# Reading a minibinder interface on a Leptospira aldose 1-epimerase domain protein

The starting design is a 65-residue minibinder that sits against strands of an aldose 1-epimerase domain protein from Leptospira. All structures and binding outcomes here come from computation, and none is measured.

Target sequence: MNSSLGNVIVRETYSLRRIFNEEILTLKTDFLNHNSYPFRFCYGYHPYFRIQSDKQSCVLRSNLSKQIPLKEDLTPIYPIYTRETDRFRLEKIPVLDSLFFGEDAWVLLQIPDDSYEVRIRSNLSNKNDIQLSYFQIYTDFSKNRIAIEPMSAPGNAIVNGFSLTTILPQEKRAEVFKSL

Starting binder: MIRIIAIKVYLYIQFDDGKIYPLIFTAYFSEDNGRIRVRIRLGDDDEAVIIIDGDDFDLTIEIER

In silico complex, binder last:
């Protein structure tokens, strides 16, 4: 009776390719449920990118237009609601630790002094019913870095069941992150 | 020069008994003399550190739960 051991397989594949002047990082996360019963999950990617020593030289652009208000512990107030916000175009990035929502979202980080650009999209792989539509954006100027975090659900979702993805018995799922 | 410093992948899995199982991978990136080094850490400590030097690679880590 050890059916839970070895009945869920998670594969994380890291691929790095350097092509011309681009560095393409791909992370593929594969799930396989060998159990006779479903499981639920949430997941996210928390990439941290180096920003310049002049913290105000970075430009952040995005089509994200909805913000989810957070409590001080960085969890949302349930039931979830959104506020409209202006589309991002921040030429002097402020202190941020904010949660946004967008289907088919993209975020562009530009660091002009290095001719450096990062593009992150919410849906990079196959058909996505419940996808990485939640974006936490976090600036850490004490360490000259910014995180742009696509997630399948907001904070604390695994505890309260909000926006979880279900994997059925014998079902396989693959999710992909790309950074350019 | 590689611009990504690190990437954390987190998964929280809930089975039908209600228990929550975290699974966390962290990859750290550095560059030395034009070569990229990737250090992959499982969980909160250095139990499973994999170091890769090179321009191109594929690495697969498989976890059963």

The binder holds on through two strands that hydrogen-bond to the target's backbone. Strand 1, with the loop before it, runs along target R40 to R50. Strand 5, at the binder's C-terminus, runs along the target's N-terminal strand, from about V8 to R17. Side chains from binder strands 2 and 3 add further packing.

Each variant is made from the best design so far, called the working design, and compared with it. Edits always refer to binder residues.

## The C-terminal tip and the middle of strand 1

Problem: Binder E64 rests against target G6. What does reversing its charge with E64K do?

Solution: Predicted binding is about the same, and the edit is not kept. The lysine lies against target I9 instead. Neither side chain forms a salt bridge with the target, which may explain why the sign of the charge matters little.

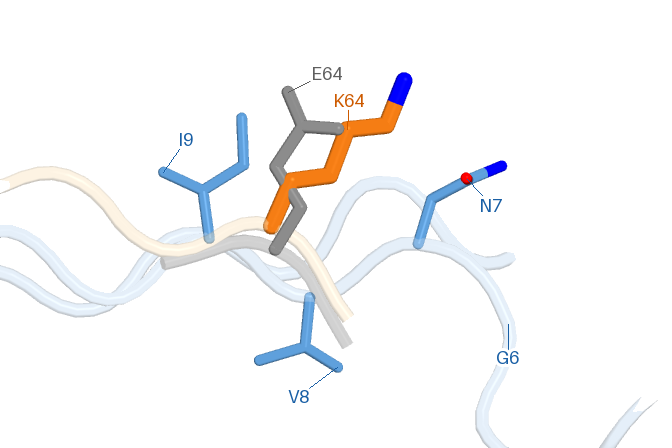
E64K is shown near target G6, N7, V8 and I9, with the old side chain gray, the new one orange and target residues blue. Only one of the repeated predictions is pictured each time, with dashes for its possible hydrogen bonds; a bond that most other predictions lack is treated as absent in the text.

Problem: Binder V9 packs against target E12 and Y45. How does V9T fare?

Solution: There is no real change in predicted binding, so valine stays. Threonine keeps both contacts and adds a hydrogen bond to target E12. It has nearly the shape of valine, and the new bond may only repay the cost of taking a hydroxyl out of water.

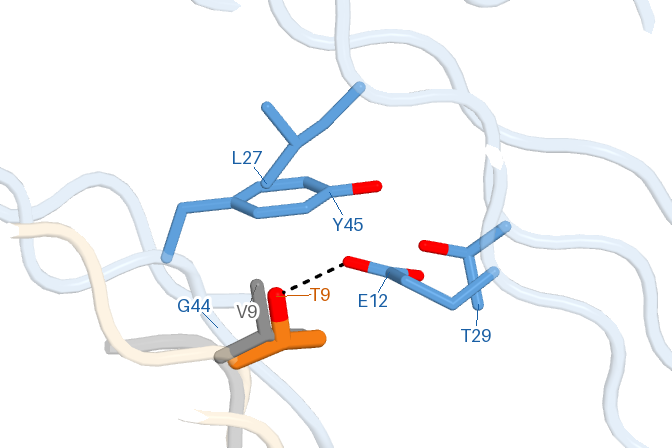
V9T is shown with target E12, L27, T29, G44 and Y45.

Problem: The binder's last residue, R65, makes backbone hydrogen bonds with target N7 and V8. What follows from R65I?

Solution: Predicted binding is stronger, and R65I enters the working design. The isoleucine keeps the backbone bond to target V8, though not the one to N7. Elsewhere, binder R3 gains a salt bridge with target D114 and binder L11 reaches target T29, while binder D56 loses its bond to the backbone of target R18. Isoleucine favors strand geometry and may steady the end of the pairing, but the local contacts do not establish that.

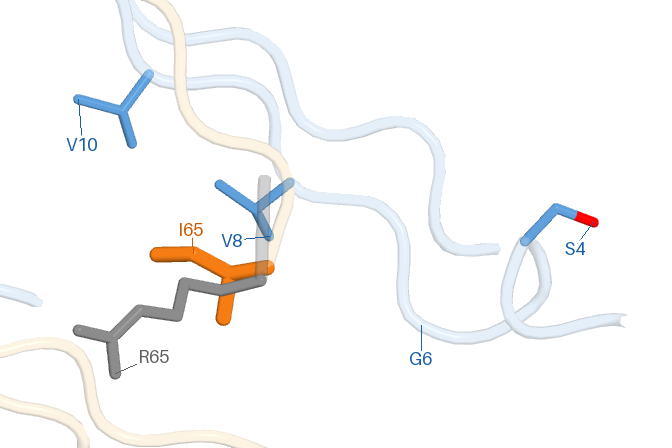
R65I is shown with target S4, G6, V8 and V10.

## Along strand 5

Problem: In the working design, binder D56 forms a salt bridge with target R17. What happens when D56E lengthens the acid?

Solution: The variant is level with the working design in predicted binding and is set aside. Glutamate lies against target R17 and R18 and hydrogen-bonds to the R18 backbone, but the salt bridge is gone. The exchange appears to be roughly even.

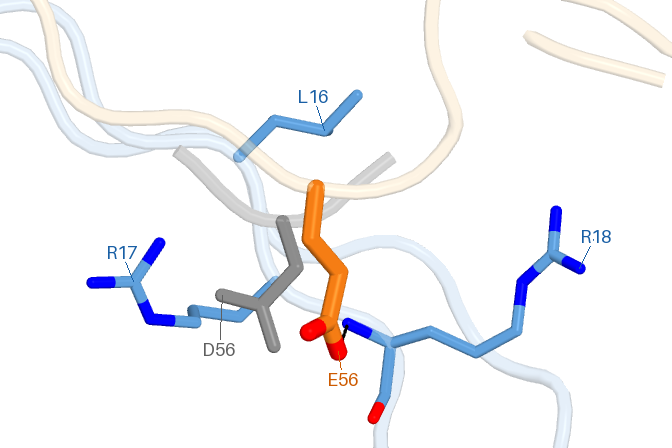
D56E is shown with target L16, R17 and R18.

Problem: Binder E64 now only grazes target N7 and V8. What is the effect of shortening it with E64D?

Solution: Predicted binding hardly moves, and E64 remains. Aspartate just brushes target V8 and I9. Together with the lysine result, this suggests that the side chain here contributes little.

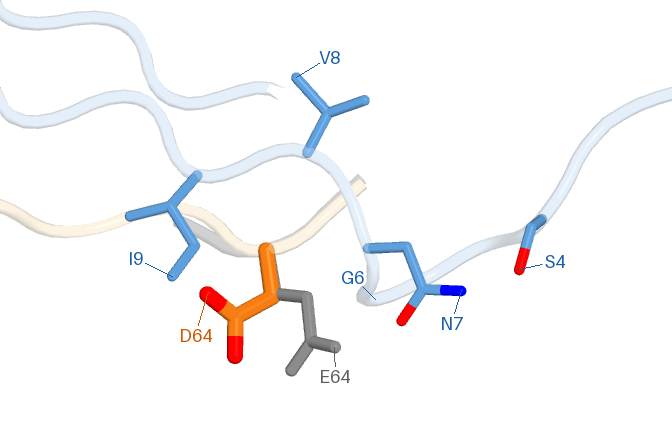
E64D is shown with target S4, G6, N7, V8 and I9.

Problem: Binder I61 pairs through its backbone with target E12. What does I61M do?

Solution: Predicted binding is weaker, so the edit is dropped. Methionine keeps the backbone pairing and adds a contact with target Y14, while binder E62 stops packing on target R11. The flexible, unbranched side chain may support the strand less well than isoleucine, whose branch next to the backbone suits a sheet.

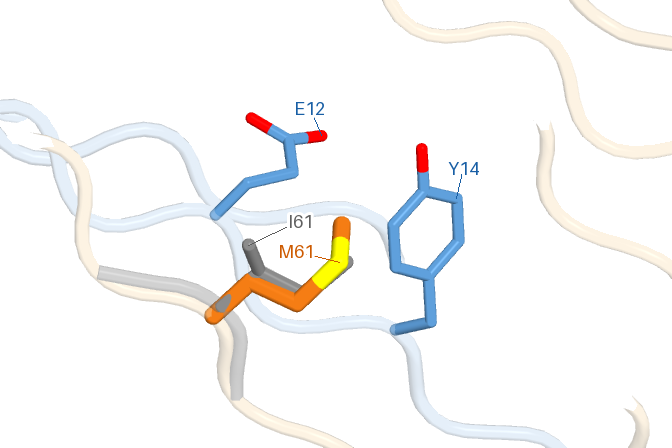
I61M is shown with target E12 and Y14.

Problem: With binder I61 still paired to target E12, how does an acid fare there, in I61D?

Solution: This variant also has weaker predicted binding, and isoleucine stays. The backbone pairing survives, and binder D56 regains its bond to the backbone of target R18, so the contacts do not explain the loss. Aspartate is a poor strand former and brings negative charge near target E12. Since neutral methionine also loses ground, the simplest inference is that the position prefers isoleucine's branched, nonpolar shape.

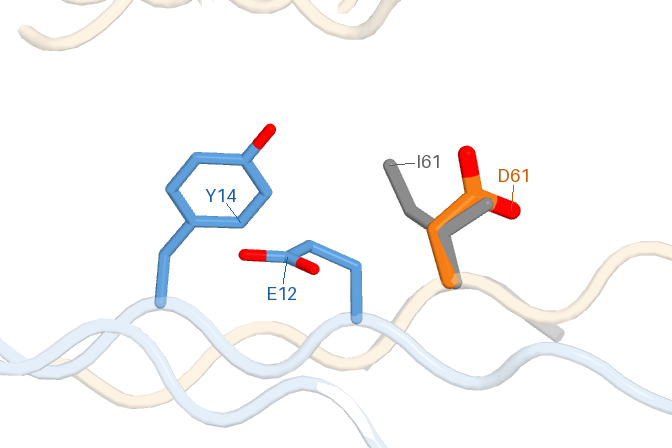
I61D is shown with target E12 and Y14.

Problem: D56M removes the charge that binder D56 uses in its salt bridge with target R17. What is the result?

Solution: Predicted binding is essentially unchanged, and the edit is not adopted. Methionine rests against target R17. Both replacements at this position give up the salt bridge without a clear cost, perhaps because neighboring binder D58 also pairs with that arginine.

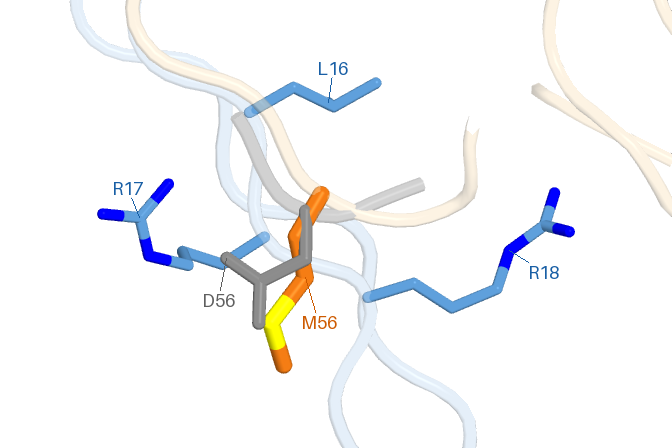
D56M is shown with target L16, R17 and R18.

## Toward the ends of the pairing strands

Problem: Binder A6 meets target Y48 through backbone hydrogen bonding. What does the larger side chain of A6L bring?

Solution: It brings no clear change in predicted binding, so alanine stays. Leucine keeps the backbone pairing and packs against target Y48. Meanwhile, binder Y10 loses contact with target M151, and binder L11 with target T29, which may offset the added packing.

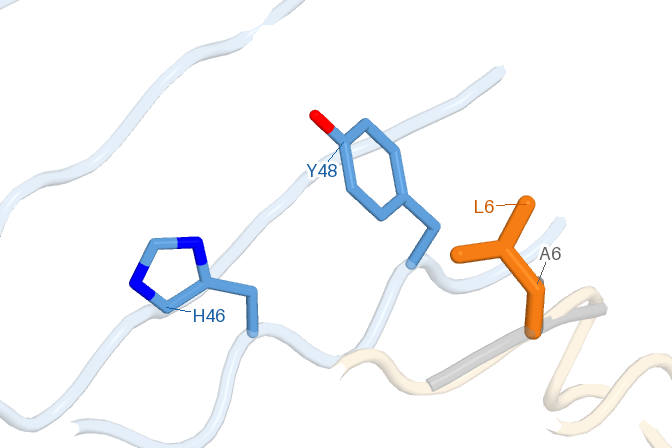
A6L is shown with target H46 and Y48.

Problem: Binder I2, in the N-terminal loop, hydrogen-bonds to target R50 through its backbone. How does I2V compare?

Solution: The two are about equal in predicted binding, and I2 is retained. Valine makes the same bond, as expected for an interaction that does not use the side chain. The distant salt bridge between binder D56 and target R17 disappears, again without an evident cost.

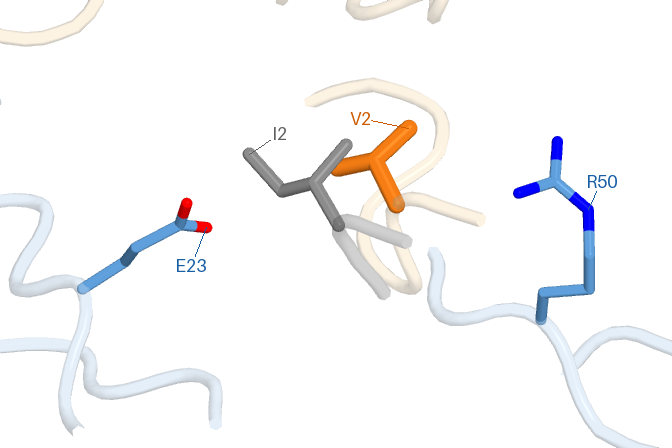
I2V is shown with target E23 and R50.

Problem: Binder I63 pairs with the backbone of target V10. What comes of I63R?

Solution: Predicted binding weakens, and the edit is rejected. Arginine keeps the backbone pairing but gains no charged partner on the target. Other contacts shift, with binder E62 no longer packing on target R11 and binder D56 losing its salt bridge. A long, charged side chain probably suits the neighborhood of nonpolar target V10 less well than isoleucine.

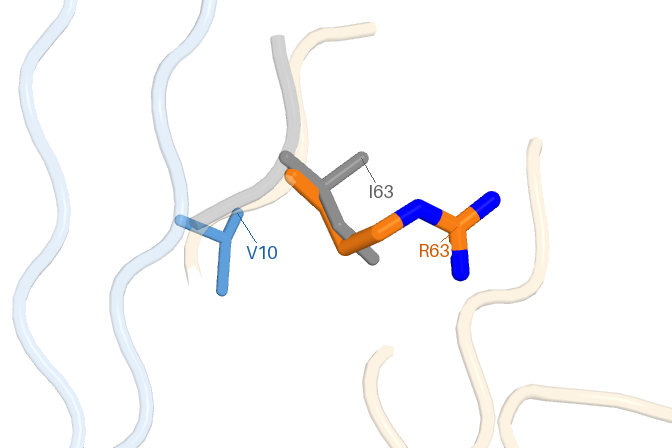
I63R is shown with target V10.

Problem: Binder Q14 hydrogen-bonds to target R40 through both backbone and side chain, and touches target I158. What does Q14E change?

Solution: Predicted binding stays where it was, and so does the working design. Glutamate keeps the backbone pairing and the contact with target I158, and it forms a salt bridge with target R40. Charged groups are strongly hydrated, so the bridge may be worth little more than the hydrogen bond it replaces.

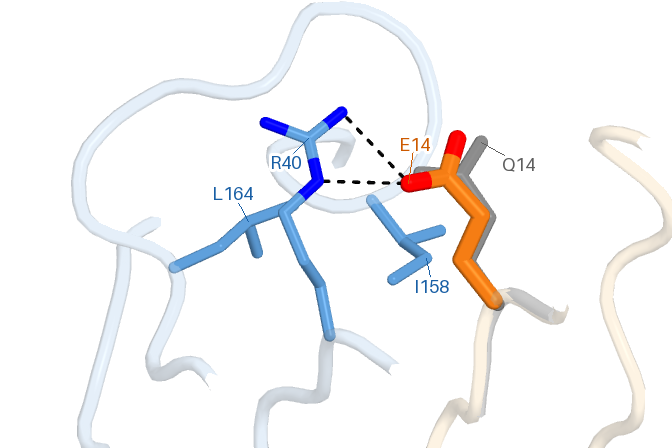
Q14E is shown with target R40, I158 and L164.

Problem: Binder F15 sits against target V8 and Y37. What happens when F15Y adds a hydroxyl to its ring?

Solution: The variant matches the working design in predicted binding and is not carried forward. Tyrosine packs against target F39 instead, while binder I65 picks up contact with target V8. This patch seems able to accommodate either ring.

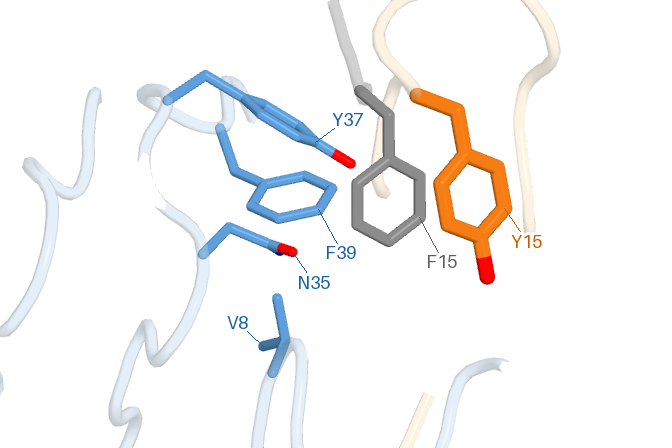
F15Y is shown with target V8, N35, Y37 and F39.

## Around the target's tyrosines

Problem: Binder F57 packs against target Y14 and L16, and its backbone bonds to target L16 and R17. How does F57H perform?

Solution: Weaker predicted binding leaves phenylalanine in place. Histidine preserves the backbone bonds but loses the packing on both target Y14 and L16. Its smaller, more polar ring probably covers this nonpolar surface poorly.

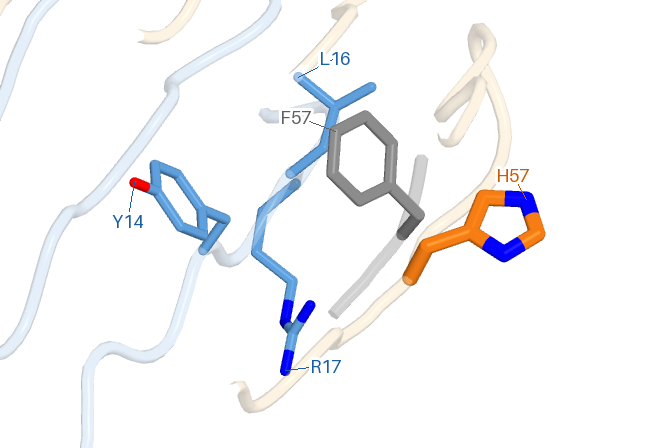
F57H is shown with target Y14, L16 and R17.

Problem: Binder V9 lies against target E12 and Y45. What does one more carbon do, in V9I?

Solution: Predicted binding is weaker, and valine is kept. Isoleucine holds the old contacts and also reaches target Y14 and L27, but binder R3, L11 and E62 each lose packing elsewhere. Since valine-sized threonine is tolerated, the likely issue is crowding. Touching more of the target need not mean fitting it better.

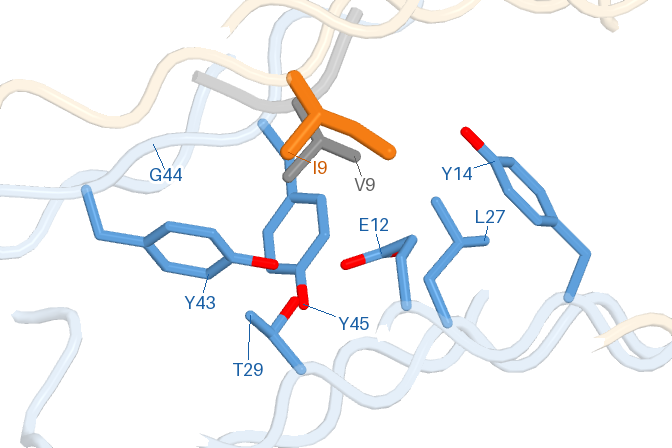
V9I is shown with target E12, Y14, L27, T29, Y43, G44 and Y45.

Problem: Binder I7 nestles among target L27, Y45, P47 and F177. What is the outcome of I7R?

Solution: Predicted binding is far weaker, and the edit is discarded. Arginine still touches target L27, Y45 and F177 but loses P47. Nearby, binder I5 loses target F49, and binder V9 loses target E12. The likely cause is a long, charged side chain in a hydrophobic pocket with no acid to compensate it.

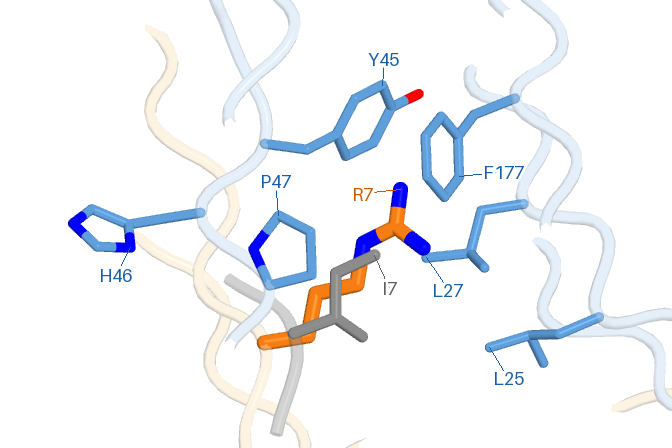
I7R is shown with target L25, L27, Y45, H46, P47 and F177.

Problem: Binder A6 still pairs with the backbone of target Y48. What does a polar side chain do there, in A6Q?

Solution: The variant shows stronger predicted binding and becomes the working design. Glutamine keeps the backbone pairing and packs against target Y48, and binder M1 now touches target R50. Leucine also reaches Y48 without a gain, so that contact alone is not the explanation. Glutamine may lie along the ring with less disturbance, since binder Y10 keeps its contact with target M151 this time.

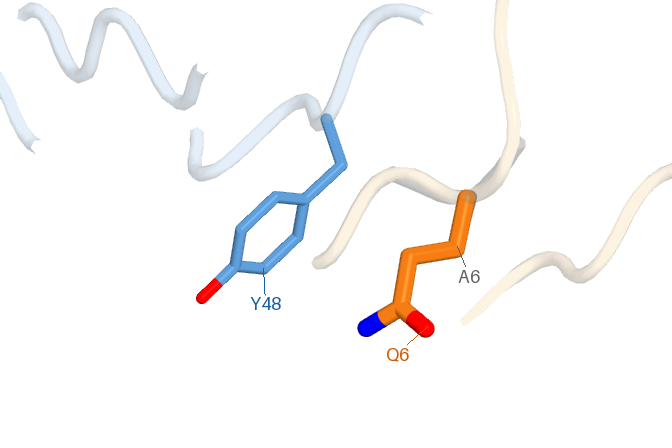
A6Q is shown with target Y48.

## The interface as a whole

The best design carries A6Q/R65I. Its predicted binding is far stronger than that of the starting design, and its interface is modelled with confidence.

Final binder: MIRIIQIKVYLYIQFDDGKIYPLIFTAYFSEDNGRIRVRIRLGDDDEAVIIIDGDDFDLTIEIEI

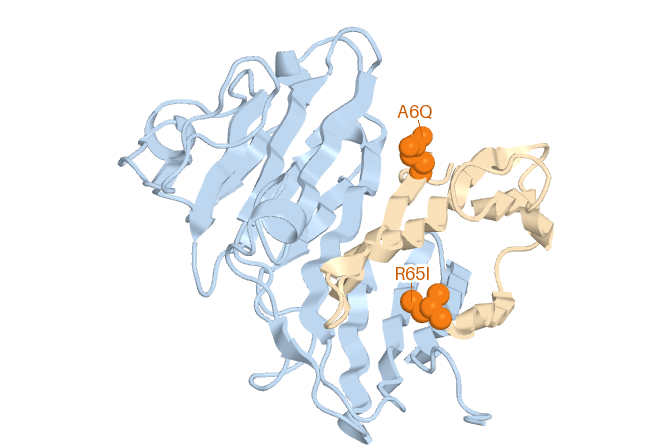
The final complex is shown with the target pale blue, the binder pale orange and the side chains that differ from the start as orange spheres.

The predictions favor a binder that pairs with both target strands and fits nonpolar side chains closely against them. Binder position 7 is the most sensitive of those tested, favoring isoleucine in the pocket of target L27, Y45, P47 and F177. Position 9 favors a valine-sized residue, and position 57 favors phenylalanine over target Y14 and L16. Along strand 5, isoleucine is preferred at 61, 63 and 65, while glutamine does best at position 6, beside target Y48.

Binder positions 2, 14, 15, 56 and 64 tolerate the replacements tried, and a new hydrogen bond or salt bridge does not by itself strengthen predicted binding. The predictions argue against introducing charge at 7, 61 or 63, adding bulk at 9, placing a smaller polar ring at 57, or giving up the branched side chain at 61, even when the backbone pairing survives.